# A nanobody against a PTS IIB subunit

Our target is the lactose/cellobiose-specific IIB subunit of a PTS system from Atopobiaceae.

Target sequence: MKKIDLFCSAGMSTSMLANKMQEVADAHGIQVKVEAFSSTAIDFQVEHDTPDCILLGPQVRFSFDDVNAKYGAKIPVGVIESADYGNLNGERVLKMAISLIKRGSTA

Starting nanobody, numbered sequentially along the chain: QVQLQESGGGLVQAGGSLRLSCAASGNLSEYYIIGWYRQAPGKEREFVAGIKDERTKYADSVKGRFTISRDNAKNTVYLQMNSLKPEDTAVYYCAAIPKLFRELYWGQGTQVTVSS

Computed backbone of the complex, before any changes:
């Protein structure tokens, strides 16, 4: 089972998006677990309960370079499109995450 | 609101042992992860150990010397530190992510000083 972790500054909207992604995955028999966290929790969560994919919400996209420099060699990191985040488009965000996981890390 | 209170810090000679406690507000079952970070003077805060349910994880620098555990009845997480080295000198912080609001919370820290 692959783990997809979402991180943003506002947890409630991110939790709703994670739930939508999980619904799409379950409906298609895709073996993933999608969870949402505050961006303050990135290091503790990634280092303790390592995900297969890190997705940053649009409000924290400026953290991409730092997060990717720290973790990107082993864990693909992506930024959620503002439109998909705002519309809670779980299908598009899930497809992005799966694509990132399939490209993978060589480590 | 989440409150974390560390205790058990102090001065100890190299090779000695010390046990830190983190008293957490509410029930430990309300937390996703609880663990420990440390910060030595002039350095960034670094992960030491964490516990999620029955799974524990340790930084490479402390593996085999430190043990994290919890007592649900006391709402307390412990860090048993053995074979202490001067390099372990730091302020040790309890850190936690609650299940309901997945945000990182910190305690105020407790000083551990390991003398040669």
């Amino acid at each position: 089972m692959k783990k997809i972790d979402l991180f943003c500054s506002a947890g409630m909207s991110t939790s709703m998006l994670a739930n939508k992604m999980q619904e799409v995955a379950d409906a298609h028999g895709i073996q993933v677990k999608v969870e949402a966290f505050s961006s303050t929790a990135i290091d503790f969560q990634v280092e303790h309960d390592t995900p297969d994919c890190i997705l940053l919400g649009p409000q924290v996209r400026f953290s991409f370079d730092d997060v990717n420099a720290k973790y990107g060699a082993k864990i693909p990191v992506g930024v959620i499109e503002s439109a998909d985040y705002g519309n809670l488009n779980g299908e598009r965000v899930l497809k992005m995450a799966i694509s990132l996981i399939k490209r993978g890390s060589t480590a | 609101q989440v409150q974390l209170q560390e205790s058990g810090g102090g001065l100890v000679q190299a090779g000695g042992s010390l046990r830190l406690s983190c008293a957490a507000s509410g029930n430990l079952s309300e937390y996703y992860i609880i663990g420990w970070y440390r910060q030595a003077p002039g350095k960034e805060r670094e992960f030491v150990a964490g516990i999620k349910d029955e799974r524990t994880k340790y930084a490479d620098s402390v593996k085999g010397r430190f043990t994290i555990s919890r007592d649900n009845a006391k709402n307390t997480v412990y860090l048993q530190m053995n074979s202490l080295k001067p390099e372990d000198t730091a302020v040790y912080y309890c850190a936690a992510i609650p299940k309901l609001f997945r945000e990182l919370y910190w305690g105020q820290g407790t000083q551990v000083t390991v003398s040669s």

Every structure and binding effect here is inferred by computation, not measured.

## The CDR3 and CDR2 loops

We begin with K57N in the nanobody's CDR2 and I97R and L104Y in CDR3, and predicted binding is reduced. Originally, K57 lies against target H48, I97 against target A41 and F44, and L104 against target T40, A41 and F44. A charge and a larger ring may suit that mostly nonpolar patch poorly, but the variant cannot be placed reliably. The starting sequence remains our template, the best design so far, on which each new one is built.

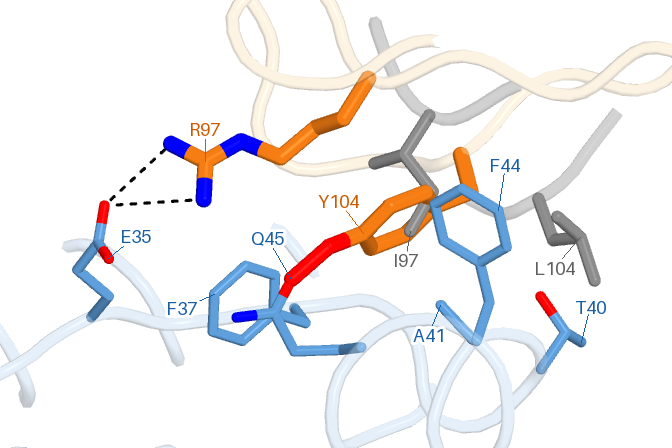
Binder L104Y and I97R, with old side chains gray, new ones orange, and target residues including T40, A41 and F44 blue. Dashes in these pictures mark polar contacts in a single prediction; the description keeps to bonds found in a majority of the models.

With P98D alone, in CDR3, predicted binding is improved. Neither proline nor aspartate holds a steady contact with the target, so the effect may come through the loop's shape. Nearby, binder I97 gains packing against target Q45, and binder E103 a hydrogen bond to target S38. Binder Y32 and K52 stop packing against target Q45 and D49, respectively. We carry D98 forward.

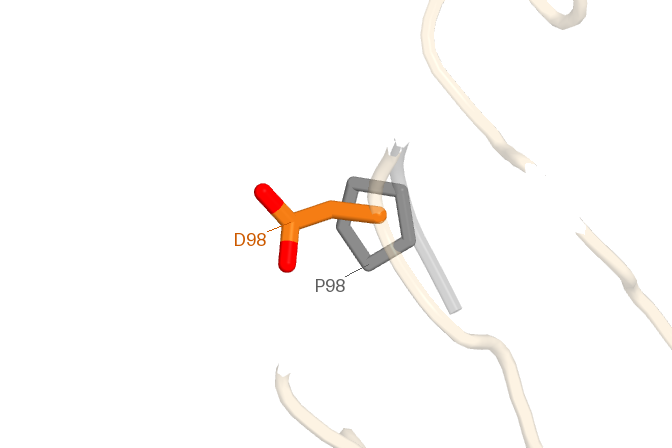
Binder P98D, with no target residue near enough to draw.

Now take I51P and K52R in CDR2: computed binding goes down sharply. In the template, I51 only grazes target H48, while K52 rests on it and forms a salt bridge with target D49. Arginine keeps the charge and proline may distort the backbone, but without a dependable model of the complex we cannot blame either.

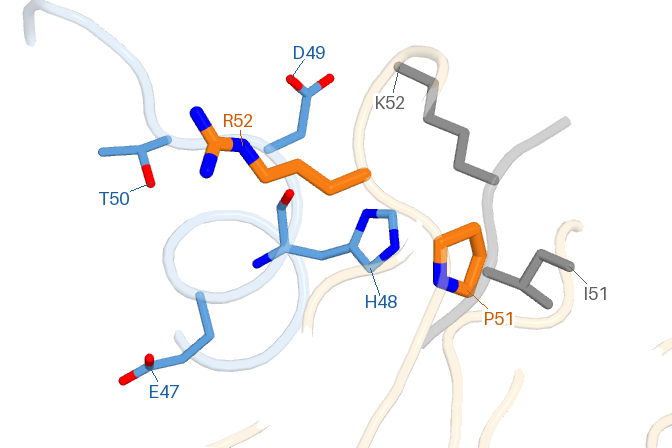
Binder K52R and I51P, laid onto the template's pose, by target E47, H48, D49 and T50.

Combine K52R with I34M in CDR1 and L104G in CDR3, and the design is predicted to bind far worse. I34 only brushes target F44, whereas glycine at 104 removes a side chain covering target T40, A41 and F44. The new arrangement is uncertain, and we cannot separate the three effects.

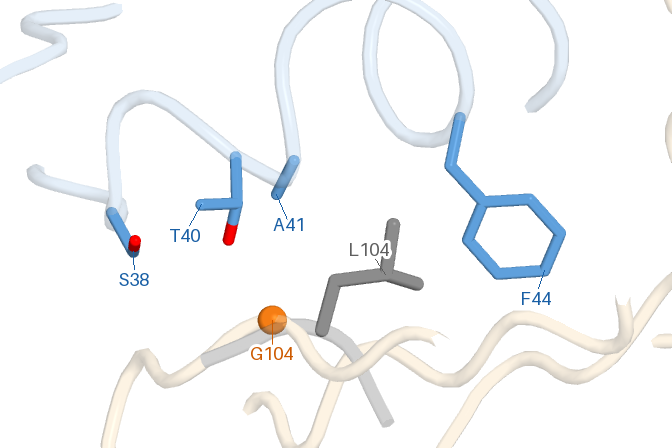
Binder L104G beside target S38, T40, A41 and F44.

## Facing the target's strand

Y32W, G50L and R102L, one in each CDR, are predicted to diminish binding greatly. In the template, Y32 hydrogen-bonds to target E35, R102 forms a salt bridge with it, and both lean on target F37. Leucine cannot replace that charge, and at 50 it may crowd target F44 and H48, although no reliable structure confirms this.

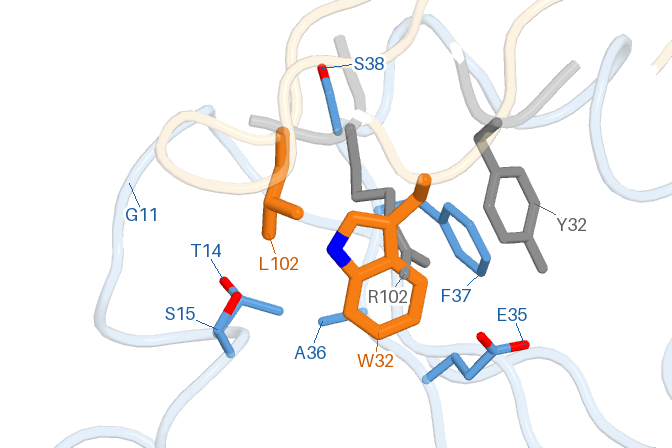
Binder R102L and Y32W, with target residues including E35, F37 and S38.

With I51K and R55H in CDR2 alongside R102Y, predicted binding is strongly reduced. The template's R55 pairs with target D49, as R102 does with target E35. Losing these positive charges opposite acidic residues is a plausible cost, but the new contacts are unresolved, and K51 could also contribute.

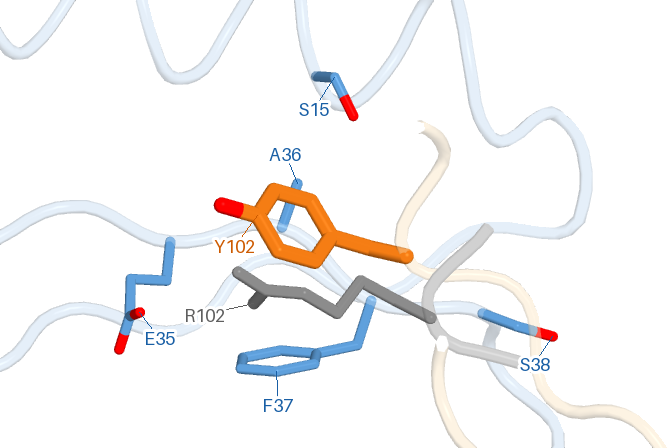
Binder R102Y near target S15, E35, A36, F37 and S38.

## Around target T40 and F44

Next come I33A and I34M in CDR1 with L104G, and computed binding goes up substantially. A33 still sits against target F44 and H48, and M34, like isoleucine, only skims F44. G104 gives up leucine's packing but keeps the backbone hydrogen bond to target T40.

Elsewhere, binder Y37 gains a hydrogen bond to the backbone of target D43, binder F47 meets target H48, and binder K57 hydrogen-bonds to target T50. Binder K52 loses its salt bridge to target D49, and binder E103 its hydrogen bond to target S38. Perhaps smaller side chains let the target's helix settle against the framework. Notice that I34M and L104G fare badly with K52R and well with I33A, so context matters. All three substitutions enter the template.

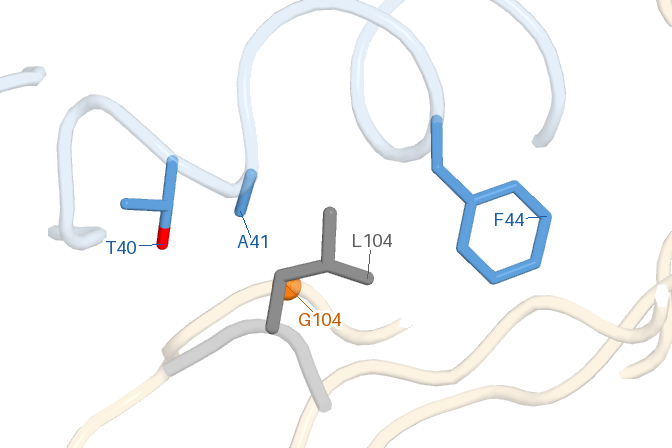
Binder L104G with target T40, A41 and F44.

From here, G35I in CDR1 with G104K is predicted to bind far worse. G35 lies just within reach of target F44, and G104 holds target T40 through its backbone. We get no trustworthy placement, but one or both sites may lack room for the new side chain.

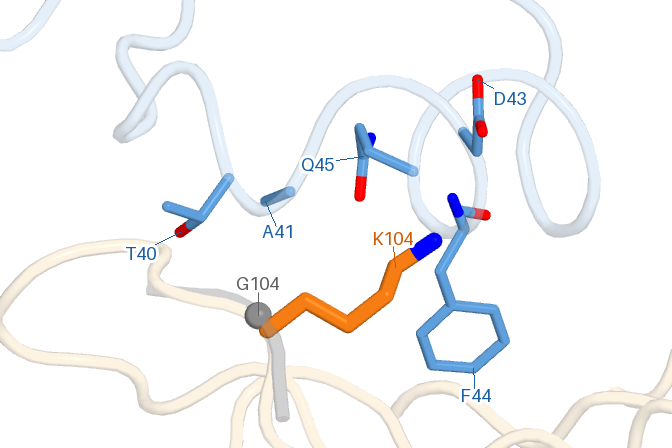
Binder G104K, overlaid on the template's pose, near target T40, A41, D43, F44 and Q45.

## The rim and its neighbours

R55W in CDR2 with F101V in CDR3 leaves predicted binding essentially unchanged. By now R55 hardly reaches target D49, and tryptophan finds no steady partner. Valine, like phenylalanine, only grazes target S38. Such marginal positions seem tolerant, even though binder K52 loses its packing on target H48. We keep the template.

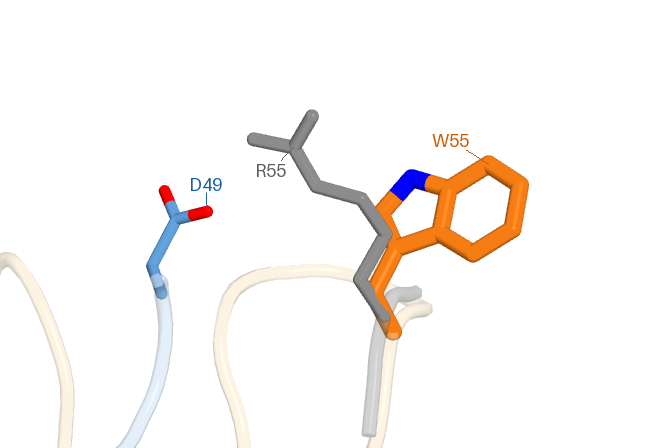
Binder R55W near target D49.

When we pair A96L with F101Y in CDR3, computed binding goes down steeply. A96 makes only glancing contact with target F44, as F101 does with target S38, and the variant has no clear bound position. The contacts do not explain a loss this large.

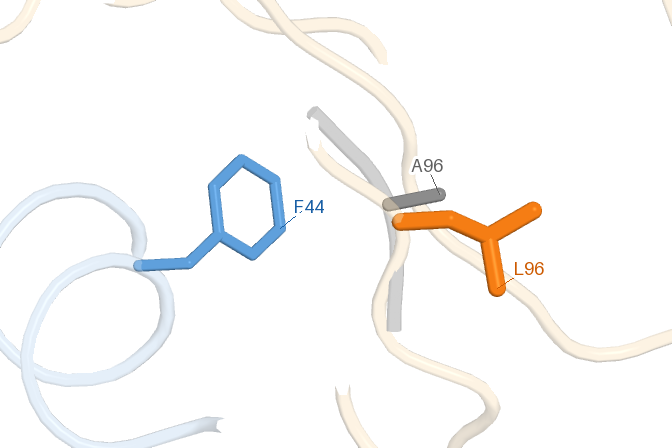
Binder A96L beside target F44.

For Y32V, A33V and G104N together, predicted binding is greatly reduced. Valine at 32 lacks the hydroxyl and ring that tyrosine offers target E35 and F37. The other substitutions add bulk where A33 meets target F44 and H48 and where G104 meets target T40. Any of these might matter, and the modelled complex is too uncertain to tell.

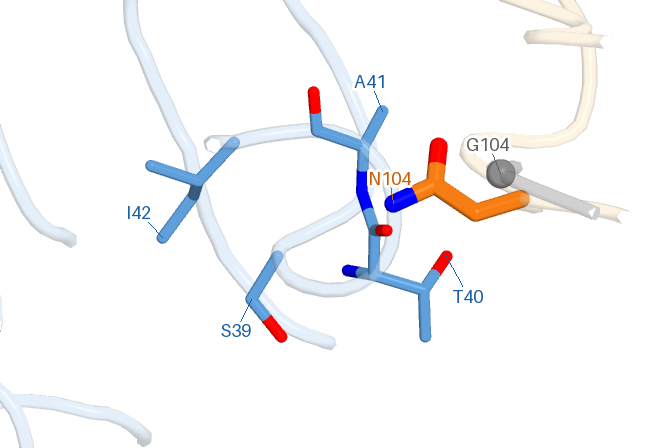
Binder G104N, laid onto the template's pose, by target S39, T40, A41 and I42.

L100A and F101H, both in CDR3, are predicted to boost binding. Position 100 has no lasting target contact before or after, and histidine brushes target S38 just as phenylalanine does. The loop becomes less hydrophobic, but the contacts offer no explanation for the gain. Both substitutions join the template.

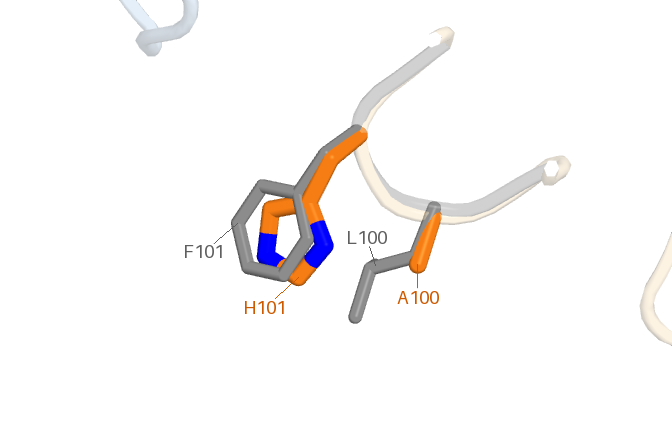
Binder F101H and L100A, with no target residue close enough to show.

The design with Y32W, A33V and K52R is predicted to bind worse. W32 still lies against target E35 and F37, but its hydrogen bond goes to target Q45 instead of E35. V33 retains contact with target F44 and H48. R52 trades lysine's packing on target H48 for a salt bridge with target D49, and binder F47 also loses H48. The new ion pair apparently fails to repay what is lost.

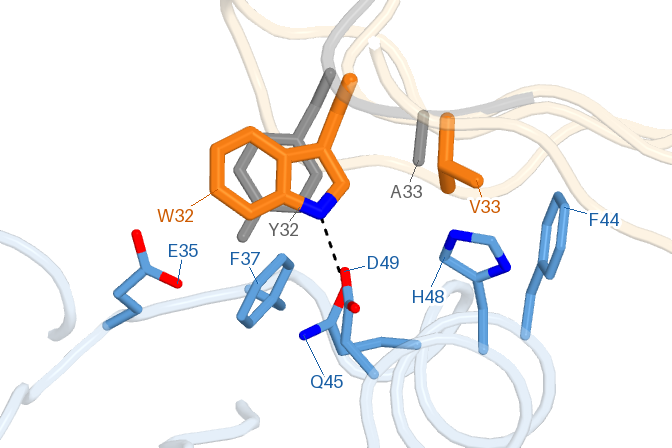
Binder Y32W and A33V, with target residues including E35, F37, F44, Q45 and H48.

Put S29D in CDR1 and D98L and K99R in CDR3, and computed binding goes down. None of these residues, old or new, engages the target steadily, so contacts give us no reason. Loop shape or charge might be involved.

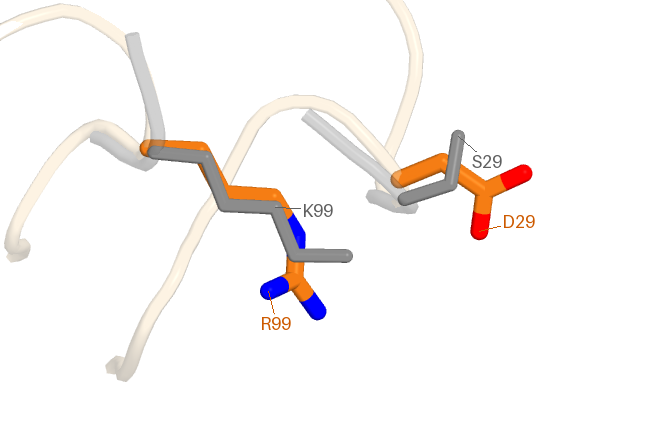
Binder S29D and K99R, with no target residue within drawing distance.

## Across the target's helix and strand

Y32F, G35I and R102K are predicted to diminish binding severely. Phenylalanine lacks the hydroxyl that bonds to target E35. Lysine keeps the charge of R102 but not its flat guanidinium group, which may suit target E35, A36 and F37. G35I again adds bulk near target F44. With no settled structure, each remains a suspect.

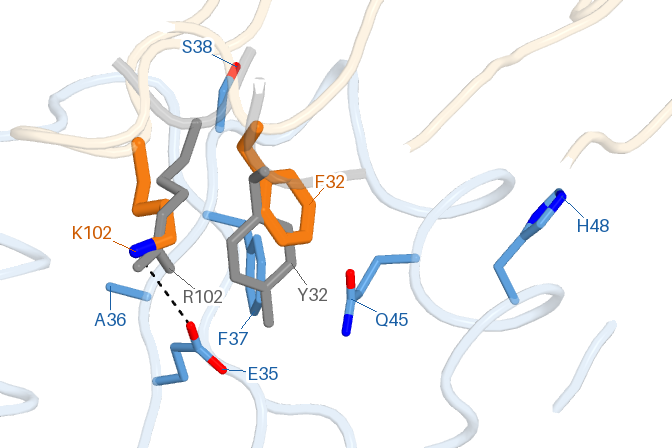
Binder R102K and Y32F, with target residues including E35, A36, F37 and S38.

With A33H and G104L, predicted binding is much reduced. A33 fits against target F44 and H48, and G104 bonds to target T40. The new contacts cannot be read reliably. Leucine does fit at 104 in the starting design, so any crowding may come from histidine or depend on how the template now sits.

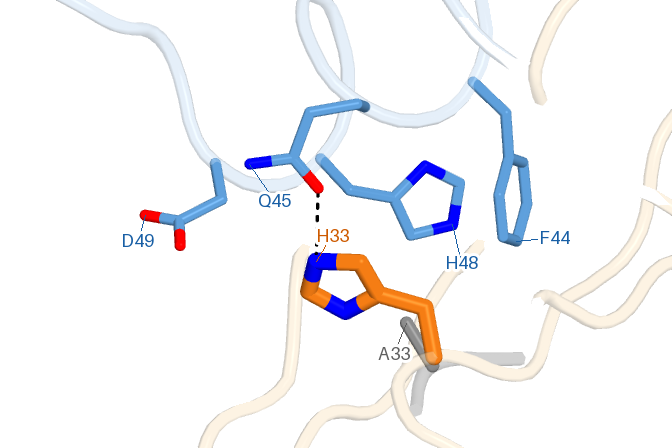
Binder A33H near target F44, Q45, H48 and D49.

G50W on its own, in CDR2, is predicted to bind far worse. The glycine lightly touches target F44 and H48, and the variant finds no convincing placement. Here the loss belongs to one substitution, probably because the large indole ring takes space the target's helix needs.

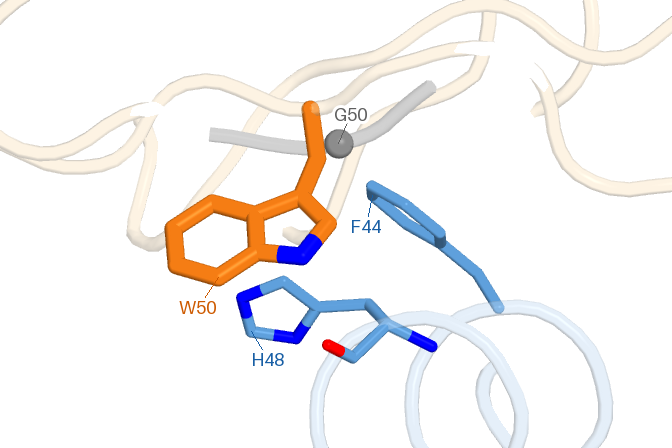
Binder G50W beside target F44 and H48.

Combine G50W with K57N and R102N, and computed binding falls far below the template's. K57 rests on target H48 and hydrogen-bonds to target T50 and the backbone of target E47, while R102 pairs with target E35. Short, neutral asparagines may not replace them, but the geometry is uncertain, and G50W alone already brings a large loss.

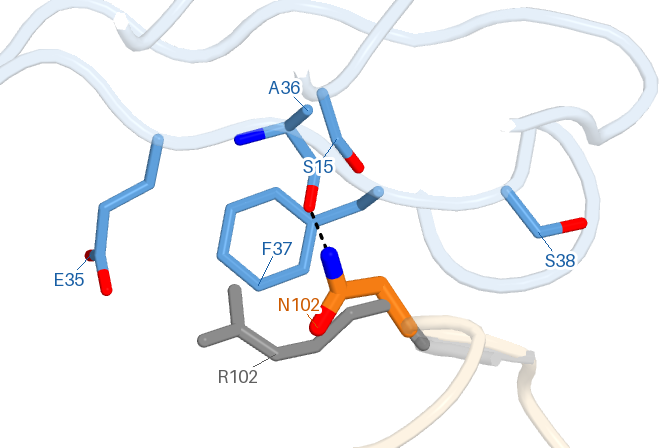
Binder R102N near target S15, E35, A36, F37 and S38.

## The whole interface

The best design carries I33A, I34M, P98D, L100A, F101H and L104G. It is predicted to bind far better than the start, with a confidently modelled interface.

Its sequence: QVQLQESGGGLVQAGGSLRLSCAASGNLSEYYAMGWYRQAPGKEREFVAGIKDERTKYADSVKGRFTISRDNAKNTVYLQMNSLKPEDTAVYYCAAIDKAHREGYWGQGTQVTVSS

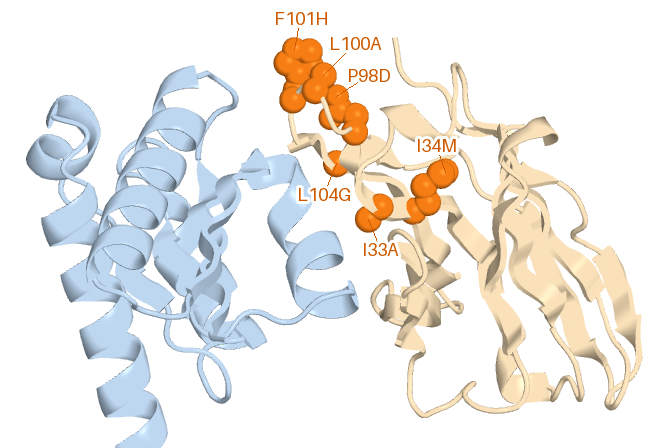
The final complex, with the target pale blue, the binder pale orange and side chains changed from the start as orange spheres.

So what does this target want? On its helix, the predictions favor nonpolar and aromatic packing. Binder A33, Y37, F47, A95 and I97 surround target F44, while binder A33, F47, K52 and K57 meet target H48. Binder Y37 and K57 add hydrogen bonds around that patch.

On the target's strand, they favor a hydroxyl-bearing ring at binder 32 and arginine at 102, both engaging target E35 and F37. Backbone hydrogen bonds join binder R102 to target S38 and binder G104 to target T40. Every design replacing Y32 or R102 is predicted to bind worse, though none changes either alone. A salt bridge to target D49 appears dispensable.

The predictions also favor small residues facing the helix: alanine at binder 33 and 96, and glycine at 35, 50 and 104. They argue against adding bulk there, most directly at 50, since the other evidence comes from combined substitutions. Where CDR3 scarcely meets the target, they favor aspartate at 98 and the less hydrophobic pair A100 and H101.